# Mutating an antibody Fv against a Rad60/SUMO-like domain

The target is a Rad60/SUMO-like domain-containing protein from Pentapetalae.

Target sequence: MVRAVEESVRKDLDAALQSSPKSVAKEPVEPPPSDREKLVISIQDKDGLKQFRVYMDDKFERLFKMYADRIKVDTKNLVFCFDGDKINPAATPNSLEMEENDIIEVHVKST

Starting Fv, numbered sequentially along each chain: VH: QVQLKQSDAELVKPGASVKISCKASGYTFTKYRIHWVKQKPEQGLDWIGYIRPDNGRTKYNEKFKDKVTLTADKSSSTASMHLNSLTSEDSAVYFCKRNEFDPAYWGQGTTLTVSS VL: DILMTQSHKFMSTSVGDRVSITCKASQDISDFLAWYQQKPGRSPKVLIYSATSRHTGVPDRFTGSGSGTDFTLTISNVQSEDLTDYFCQQSFELPWTFGVGTKLELK

Here is the predicted structure of the unmutated complex.
Amino acid sequence: MVRAVEESVRKDLDAALQSSPKSVAKEPVEPPPSDREKLVISIQDKDGLKQFRVYMDDKFERLFKMYADRIKVDTKNLVFCFDGDKINPAATPNSLEMEENDIIEVHVKST
Amino acid sequence: QVQLKQSDAELVKPGASVKISCKASGYTFTKYRIHWVKQKPEQGLDWIGYIRPDNGRTKYNEKFKDKVTLTADKSSSTASMHLNSLTSEDSAVYFCKRNEFDPAYWGQGTTLTVSS
Amino acid sequence: DILMTQSHKFMSTSVGDRVSITCKASQDISDFLAWYQQKPGRSPKVLIYSATSRHTGVPDRFTGSGSGTDFTLTISNVQSEDLTDYFCQQSFELPWTFGVGTKLELK
């Protein structure tokens, strides 16, 4: 099974982003939360694929920290790559023009 | 084994066009982008751009945007760089490469000579 | 564009020496720095990636150090085959940019 149905990081990310407003007010407050586009991507490591649903405009630094915390490794010891190139943590799925089910490879630094 | 094999050296006249190819083998061609780099003697290296073979999307260094067109042919696992309106300033060795880091793969280079 | 500066175009050394080649970035590039070796007529060869990580097959006499803006490639116990060109490259943002190189020569 290459893609798992369950993603703990995706759930945490979705919950964090959607728990902000409590809508009891009647008047339309400016502006409504945008329909921020999400993308399912995978992180592949030595143990397989782990799926994440991320906002297209979120910086990767957040995803990388969540992933590193989950596997209990400092992000400074990891290299995240897309299409063979190291990902700048300030980049976004939008800026890398990523598509649904694209794969980020993660490697442990050799030194 | 992963290999990037580039087309042979070219000798062309000013004003012509040329296509330099980079045939990939030993891996899934559509999984990795292909970068192109220009090297002139004593002037160092310039990054030209990349192509994503899976969808044909490209990014170009602005200084080459009107000179270069990058393509990829999935059926032959070949990335190509087309250079137009050649001048002596285009004389250089051109490299294709895959992966920024370990393992890094470079083509052997293609020497382009533009001479009248 | 990020400017990569190697302040010495040429450096003289002897076999067995220790030499350090420097590279400075015009802005903070974290560890997005690679070092290349290139022999005449050959493709560049990656020595160091991510500023400090040695590429597979590179002898341990090659050491990368630094982060941010100041980077150093150190070659301990210089060998005759090491007397060639070295340059740095940043991959922090597009366009990727390269240092002009440092040629290591016999003293």

All structures and outcomes here are computed predictions, and none has been measured.

## VH F101Y and VL Y49S

VH F101Y with VL Y49S ranks higher than the starting Fv and becomes the template. In CDR-H3, F101 rests against target H107. Tyrosine keeps that contact, reaches target V79 and hydrogen-bonds to the backbone of target S110. The VL framework mutation gives up only a glancing contact with S110. The added hydroxyl is a plausible source of the gain, though the mutations are not tested separately.

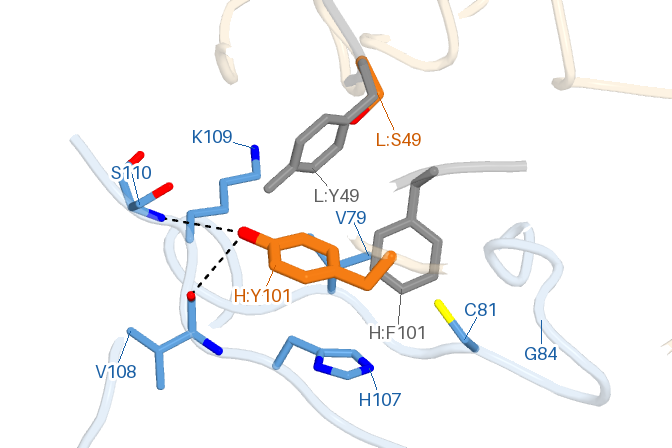
VH F101Y and VL Y49S near target V79, H107 and S110, with old side chains gray, new ones orange and target residues blue. Dashes in these pictures mark polar contacts in a single prediction; some don't hold up in repeat predictions, and the text doesn't count them.

## VH R52H and VL W96H

VH R52H plus VL W96H is predicted to weaken binding, so the template stays. In CDR-H2, R52 forms salt bridges with target D83 and D102 and lies against F82. The shorter, mostly neutral histidine reaches only D83. In CDR-L3, H96 loses the tryptophan's packing against target D85. Either loss could matter.

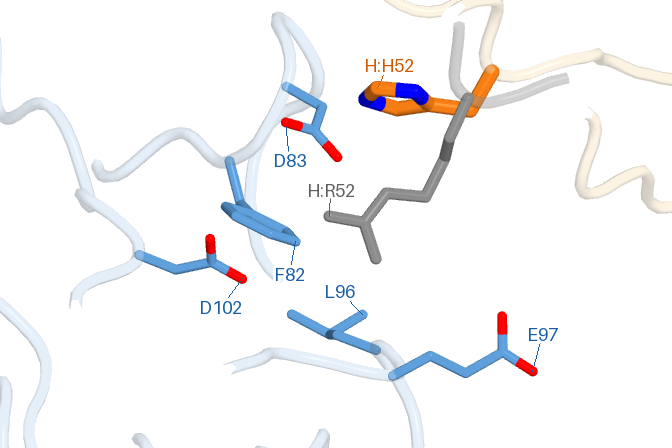
VH R52H beside target F82, D83, E97 and D102.

## VH F29S and VH Y101G

The variant with VH F29S and Y101G ranks far lower. Neither residue at VH 29 holds a target contact. G101 makes a backbone hydrogen bond with target G84 but surrenders the tyrosine's contacts with V79, H107 and S110. The missing ring is the likely cost, although F29S might also disturb CDR-H1.

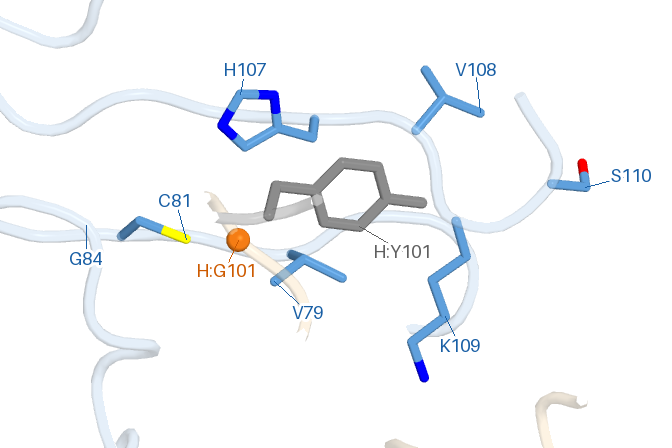
VH Y101G with target V79, G84, H107 and S110.

## VH R33Q and VL F92L

Combining VH R33Q with VL F92L is far inferior by the score. In the template, VH R33 grips target D83 through a salt bridge and a backbone hydrogen bond, while VL F92 lies against target N88. The variant cannot be placed reliably, so its contacts are unknown. Removing a positive charge from an acidic loop is a reasonable suspect.

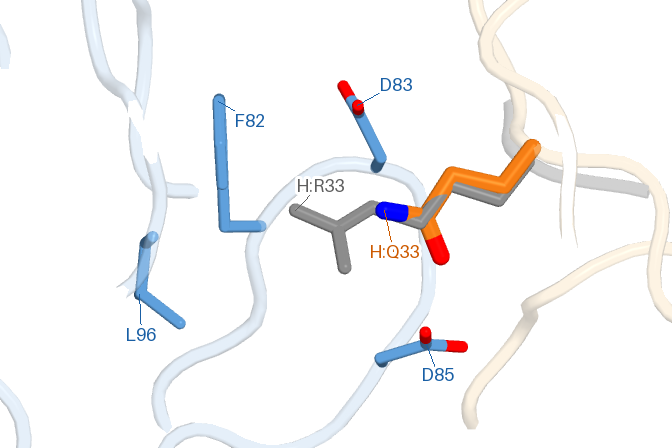
VH R33Q laid onto the template's pose, near target F82, D83, D85 and L96.

## VL R54I and VL F92A

VL R54I together with F92A ranks lower. VL 54 only grazes target S110 and T111, before and after. In CDR-L3, A92 retains the backbone hydrogen bond to target N88 but no longer packs against it, suggesting that the phenyl ring adds something the backbone cannot supply.

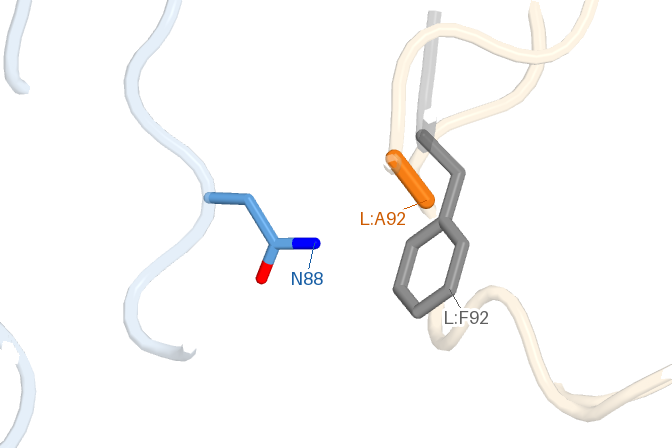
VL F92A next to target N88.

## VH R57L and VL F92P

Predicted binding weakens sharply with VH R57L and VL F92P. Leucine drops the salt bridge from VH 57 to target E99, and proline loses both the packing and the hydrogen bond to target N88. The Fv shifts, breaking the backbone bond between VH R33 and target D83. Proline's constrained backbone may distort CDR-L3, compounding the lost charge.

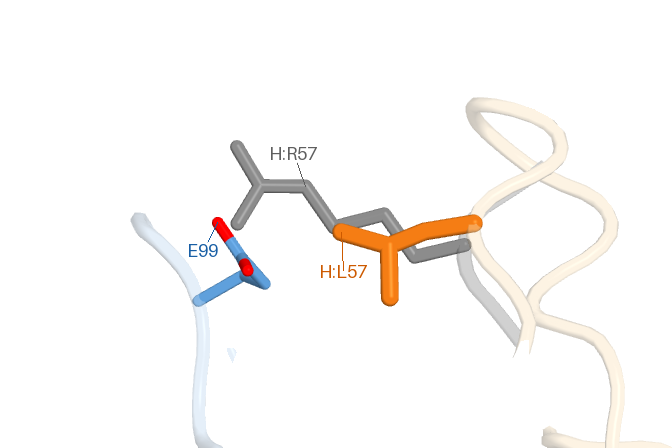
VH R57L near target E99, with the template laid onto the new pose.

## VH Y101F and VL F32V

The reversion VH Y101F, paired with VL F32V, ranks far lower. VH F101 still packs against target H107 but lacks the bond to S110. In CDR-L1, F32 spans target K86, I87, N88 and P89, whereas valine reaches only K86. A small branched side chain seems unable to cover this loop, though the lost hydroxyl may share the blame.

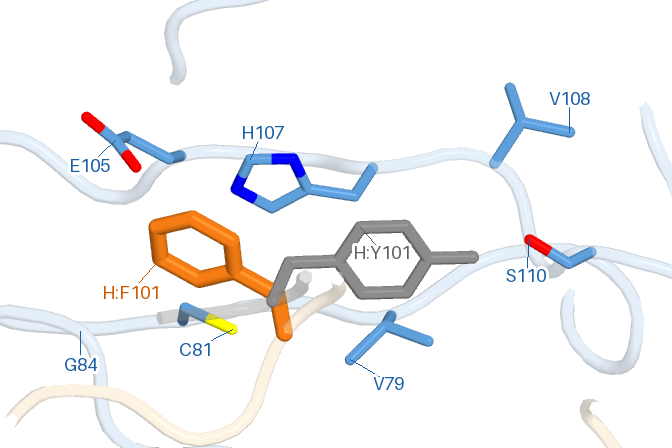
VH Y101F among target V79, C81, G84, H107 and S110.

## VH N99H and VL F32H

With VH N99H and VL F32H, the variant is far inferior by the score. The template uses VH N99 to hydrogen-bond to target D85 and VL F32 to cover target K86 through P89. No dependable pose emerges for the variant, so the contacts cannot show which histidine is poorly tolerated.

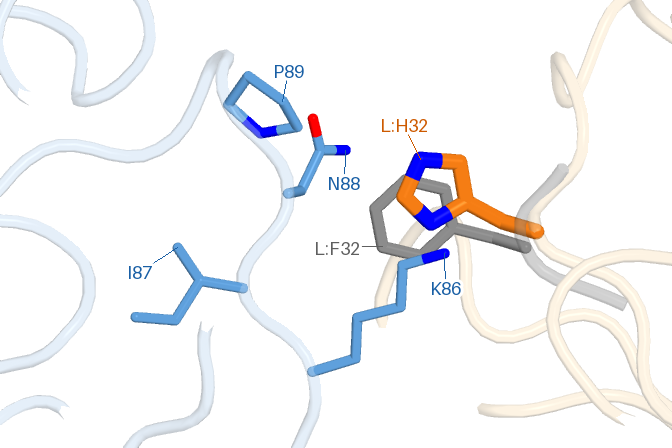
VL F32H laid onto the template's pose, beside target K86 through P89.

## VH R57Y and VL S50V

VH R57Y and VL S50V are predicted to weaken binding greatly. Tyrosine exchanges the salt bridge to target E99 for packing and a hydrogen bond with E97. In CDR-L2, valine touches target K86 but cannot reproduce serine's hydrogen bond to it. The Fv moves and VH R33 loses its backbone bond to target D83, so the cost may extend beyond the mutated sites.

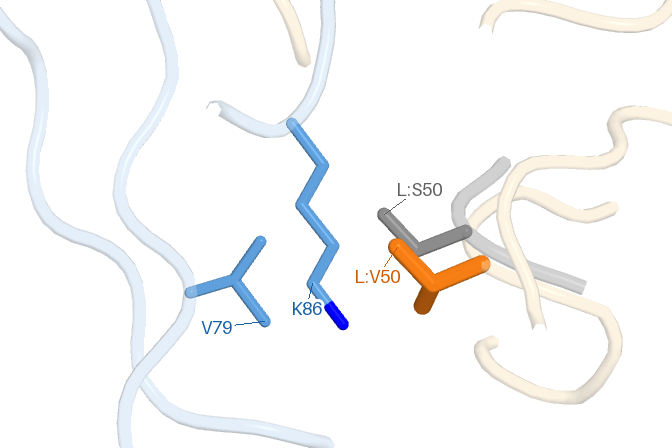
VL S50V near target V79 and K86, with the template laid onto the new pose.

## VH Y50Q and VH P103E

VH Y50Q with P103E is superior by the score, and both enter the template. Q50 only brushes target E97, and VH 103 has no stable target contact in either form. Elsewhere, VH R33 gains a salt bridge to target E97 and VH N55 packs against target E99, while VH Y101 loses its bond to target S110. The benefit appears indirect, perhaps through repositioned loops.

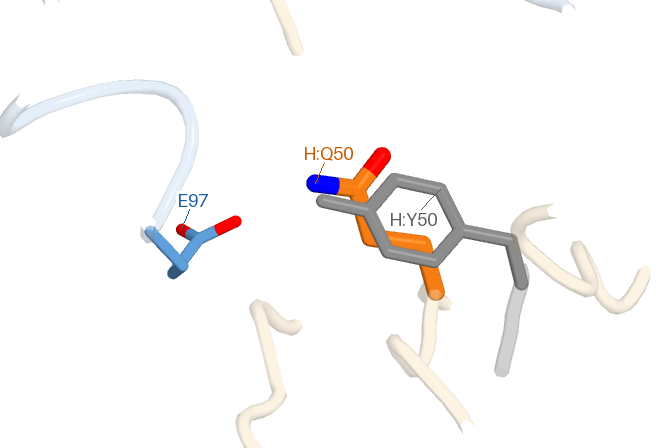
VH Y50Q beside target E97.

## VH R52H and VH K59Y

Introducing VH R52H and K59Y ranks far below the new template. H52 offers only a hydrogen bond to target D83, where arginine bridges D83 and D102 and also contacts F82 and E97. Y59 loses the lysine's salt bridge to target E97. Both mutations remove positive charge facing an acidic surface, which probably explains the drop.

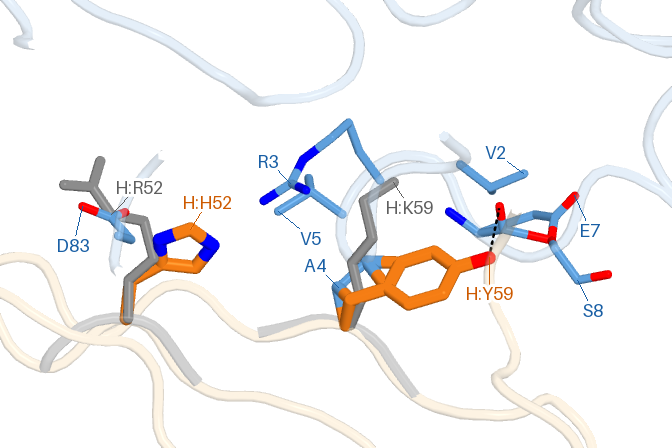
VH R52H and K59Y with target V2 through V5, E7, S8 and D83, the template laid onto the new pose.

## VH H35R and VH R52W

VH H35R plus R52W is far inferior by the score. The template's VH H35 hydrogen-bonds to target D85, and VH R52 pairs with target D83 and D102. The variant's placement is too uncertain to read. Tryptophan cannot form those salt bridges, and both replacements may crowd the site.

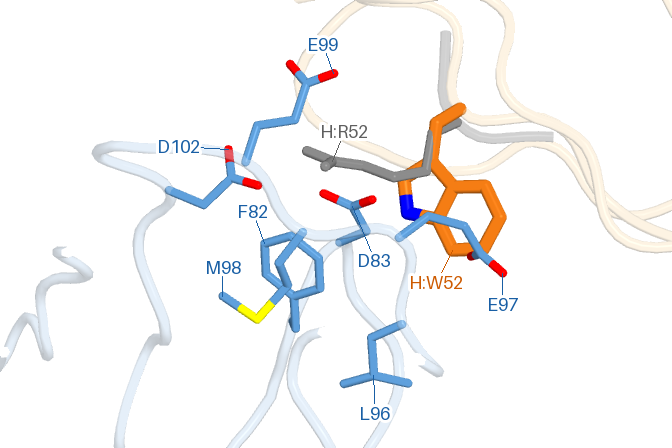
VH R52W laid onto the template's pose, near target F82, D83, E97 and D102.

## VH H35R and VL F32S

A large weakening of binding is predicted for VH H35R with VL F32S. R35 forms salt bridges with target D83 and D85, while S32 replaces broad loop packing with a hydrogen bond to target N88. The pose changes, and VH R33 loses its backbone bond to target D83 and its bridge to E97. New charge pairs apparently do not compensate for the disrupted arrangement.

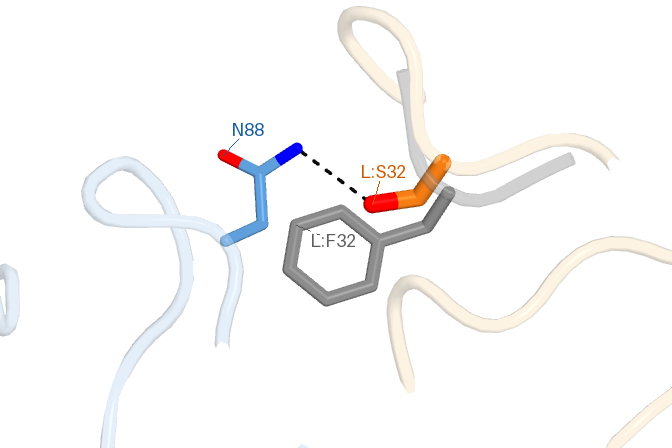
VL F32S beside target N88, with the template laid onto the new pose.

## VH P53I and VH R57V

The variant carrying VH P53I and R57V ranks higher and becomes the template. VH 53 makes no lasting target contact as either residue, and V57 packs against target E97 as arginine does. VL S53 gains a hydrogen bond to the backbone of target S110. The local contacts do not explain the gain; a better-fitting CDR-H2 shape is one possibility.

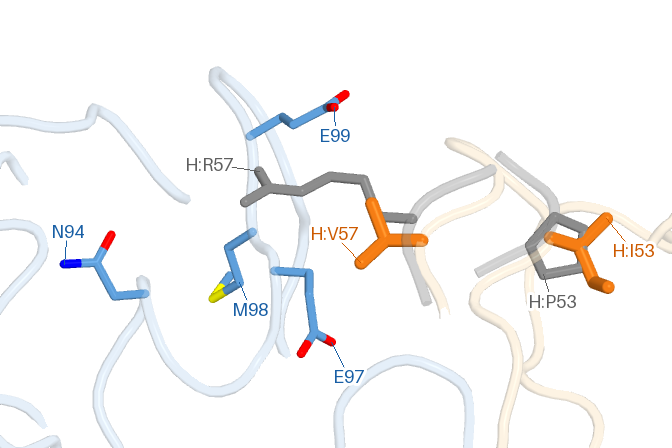
VH P53I and R57V near target N94, E97, M98 and E99.

## VL S50H and VL T52I

VL S50H with T52I ranks about level with the template, which is kept. H50 preserves the hydrogen bonds to target K86 and K109 and adds packing against V79. I52 turns a marginal contact with target K109 into packing. The extra contact brings no clear predicted benefit.

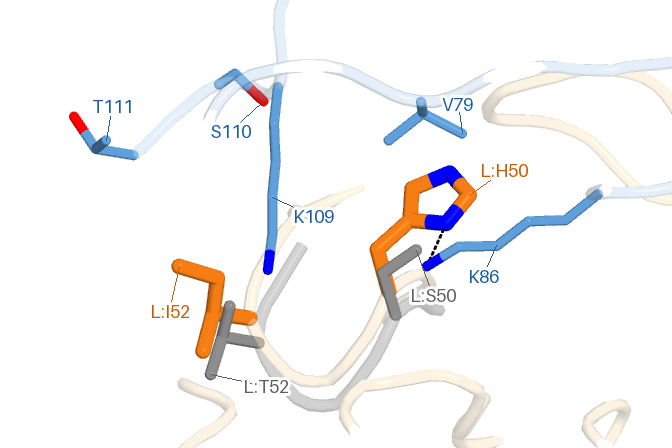
VL S50H and T52I with target V79, K86 and K109.

## VH Q50Y and VH Y101G

The reversion VH Q50Y, combined with VH Y101G, is far inferior by the score. VH 50 stays in only marginal contact with the target, but VH R33 loses its salt bridge to target E97. G101 bonds to the backbone of target G84, giving up packing against V79, C81 and H107 and hydrogen bonds to V108 and S110. Both mutations may contribute.

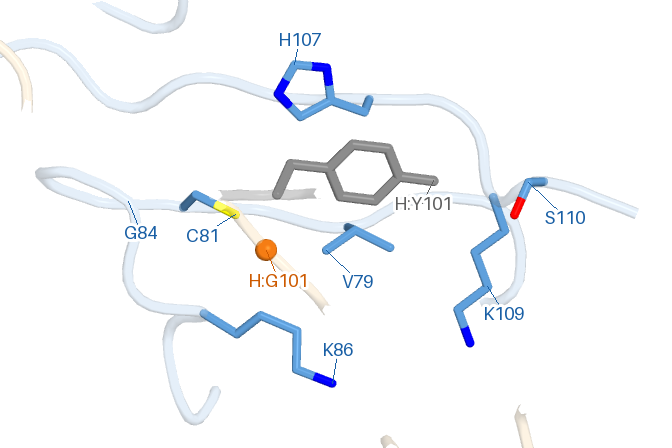
VH Y101G near target V79, C81, G84, H107 and S110.

## VH V57M and VH Y101G

VH V57M alongside Y101G ranks far lower. Methionine keeps valine's packing against target E97, while glycine again trades the tyrosine's contacts for a backbone bond to target G84. Every variant containing Y101G falls steeply whatever its partner mutation, which points to the missing ring as the main cause.

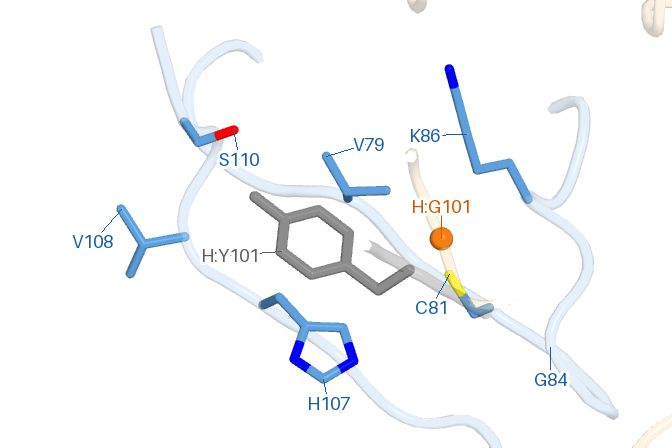
VH Y101G with target V79, C81, G84, H107 and V108.

## VH E100R and VL F32W

VH E100R and VL F32W are predicted to weaken binding, leaving the template unchanged. VH 100 only skims target G84 with either charge. VL W32 covers target K86 through N88 but misses P89, and neighboring VL D31 loses its salt bridge to K86. The larger ring may fit this loop less well, though the charge reversal could also contribute.

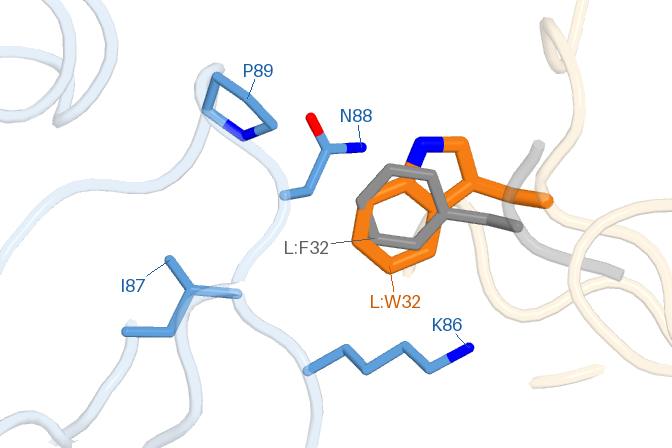
VL F32W against target K86, I87, N88 and P89.

## The final design and what the target wants

The best design carries VH Y50Q, P53I, R57V, F101Y and P103E, plus VL Y49S. It ranks far higher than the starting Fv, and its interface is predicted with confidence.

Final sequence: VH: QVQLKQSDAELVKPGASVKISCKASGYTFTKYRIHWVKQKPEQGLDWIGQIRIDNGVTKYNEKFKDKVTLTADKSSSTASMHLNSLTSEDSAVYFCKRNEYDEAYWGQGTTLTVSS VL: DILMTQSHKFMSTSVGDRVSITCKASQDISDFLAWYQQKPGRSPKVLISSATSRHTGVPDRFTGSGSGTDFTLTISNVQSEDLTDYFCQQSFELPWTFGVGTKLELK

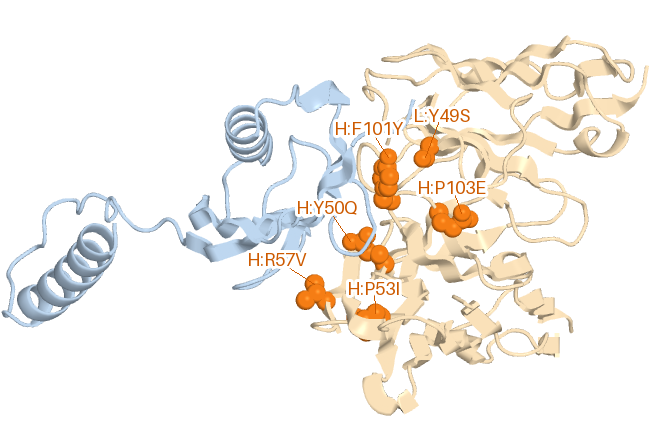
The final complex, with the target pale blue, the Fv pale orange and side chains that differ from the start as orange spheres.

Because the mutations come in pairs, preferences at single positions are inferences. The predictions favor positive side chains facing the target's acidic loops: VH R33 at target D83 and E97, VH R52 at target D83 and D102, and VH K59 at target E97. Target D85 is met by hydrogen bonds from VH H35 and N99 and by the ring of VL W96.

They also favor aromatic cover nearby. Tyrosine at VH 101 lies across target V79, C81 and H107 while bonding to the backbone of V108 and S110. Phenylalanine suits VL 32, over target K86 through P89, and VL 92, against target N88. VL 50 appears to want a hydrogen-bonding partner for target K86, either serine or histidine. In the later template, VH 57 needs no charge, and valine serves.

The predictions argue against glycine at VH 101, neutral replacements for VH R33 or R52, arginine at VH 35, and swapping out VL F32 or F92. Variants that gain contacts while pulling VH R33 off the backbone of target D83 rank far lower, so preserving that arrangement is favored over simply adding contacts.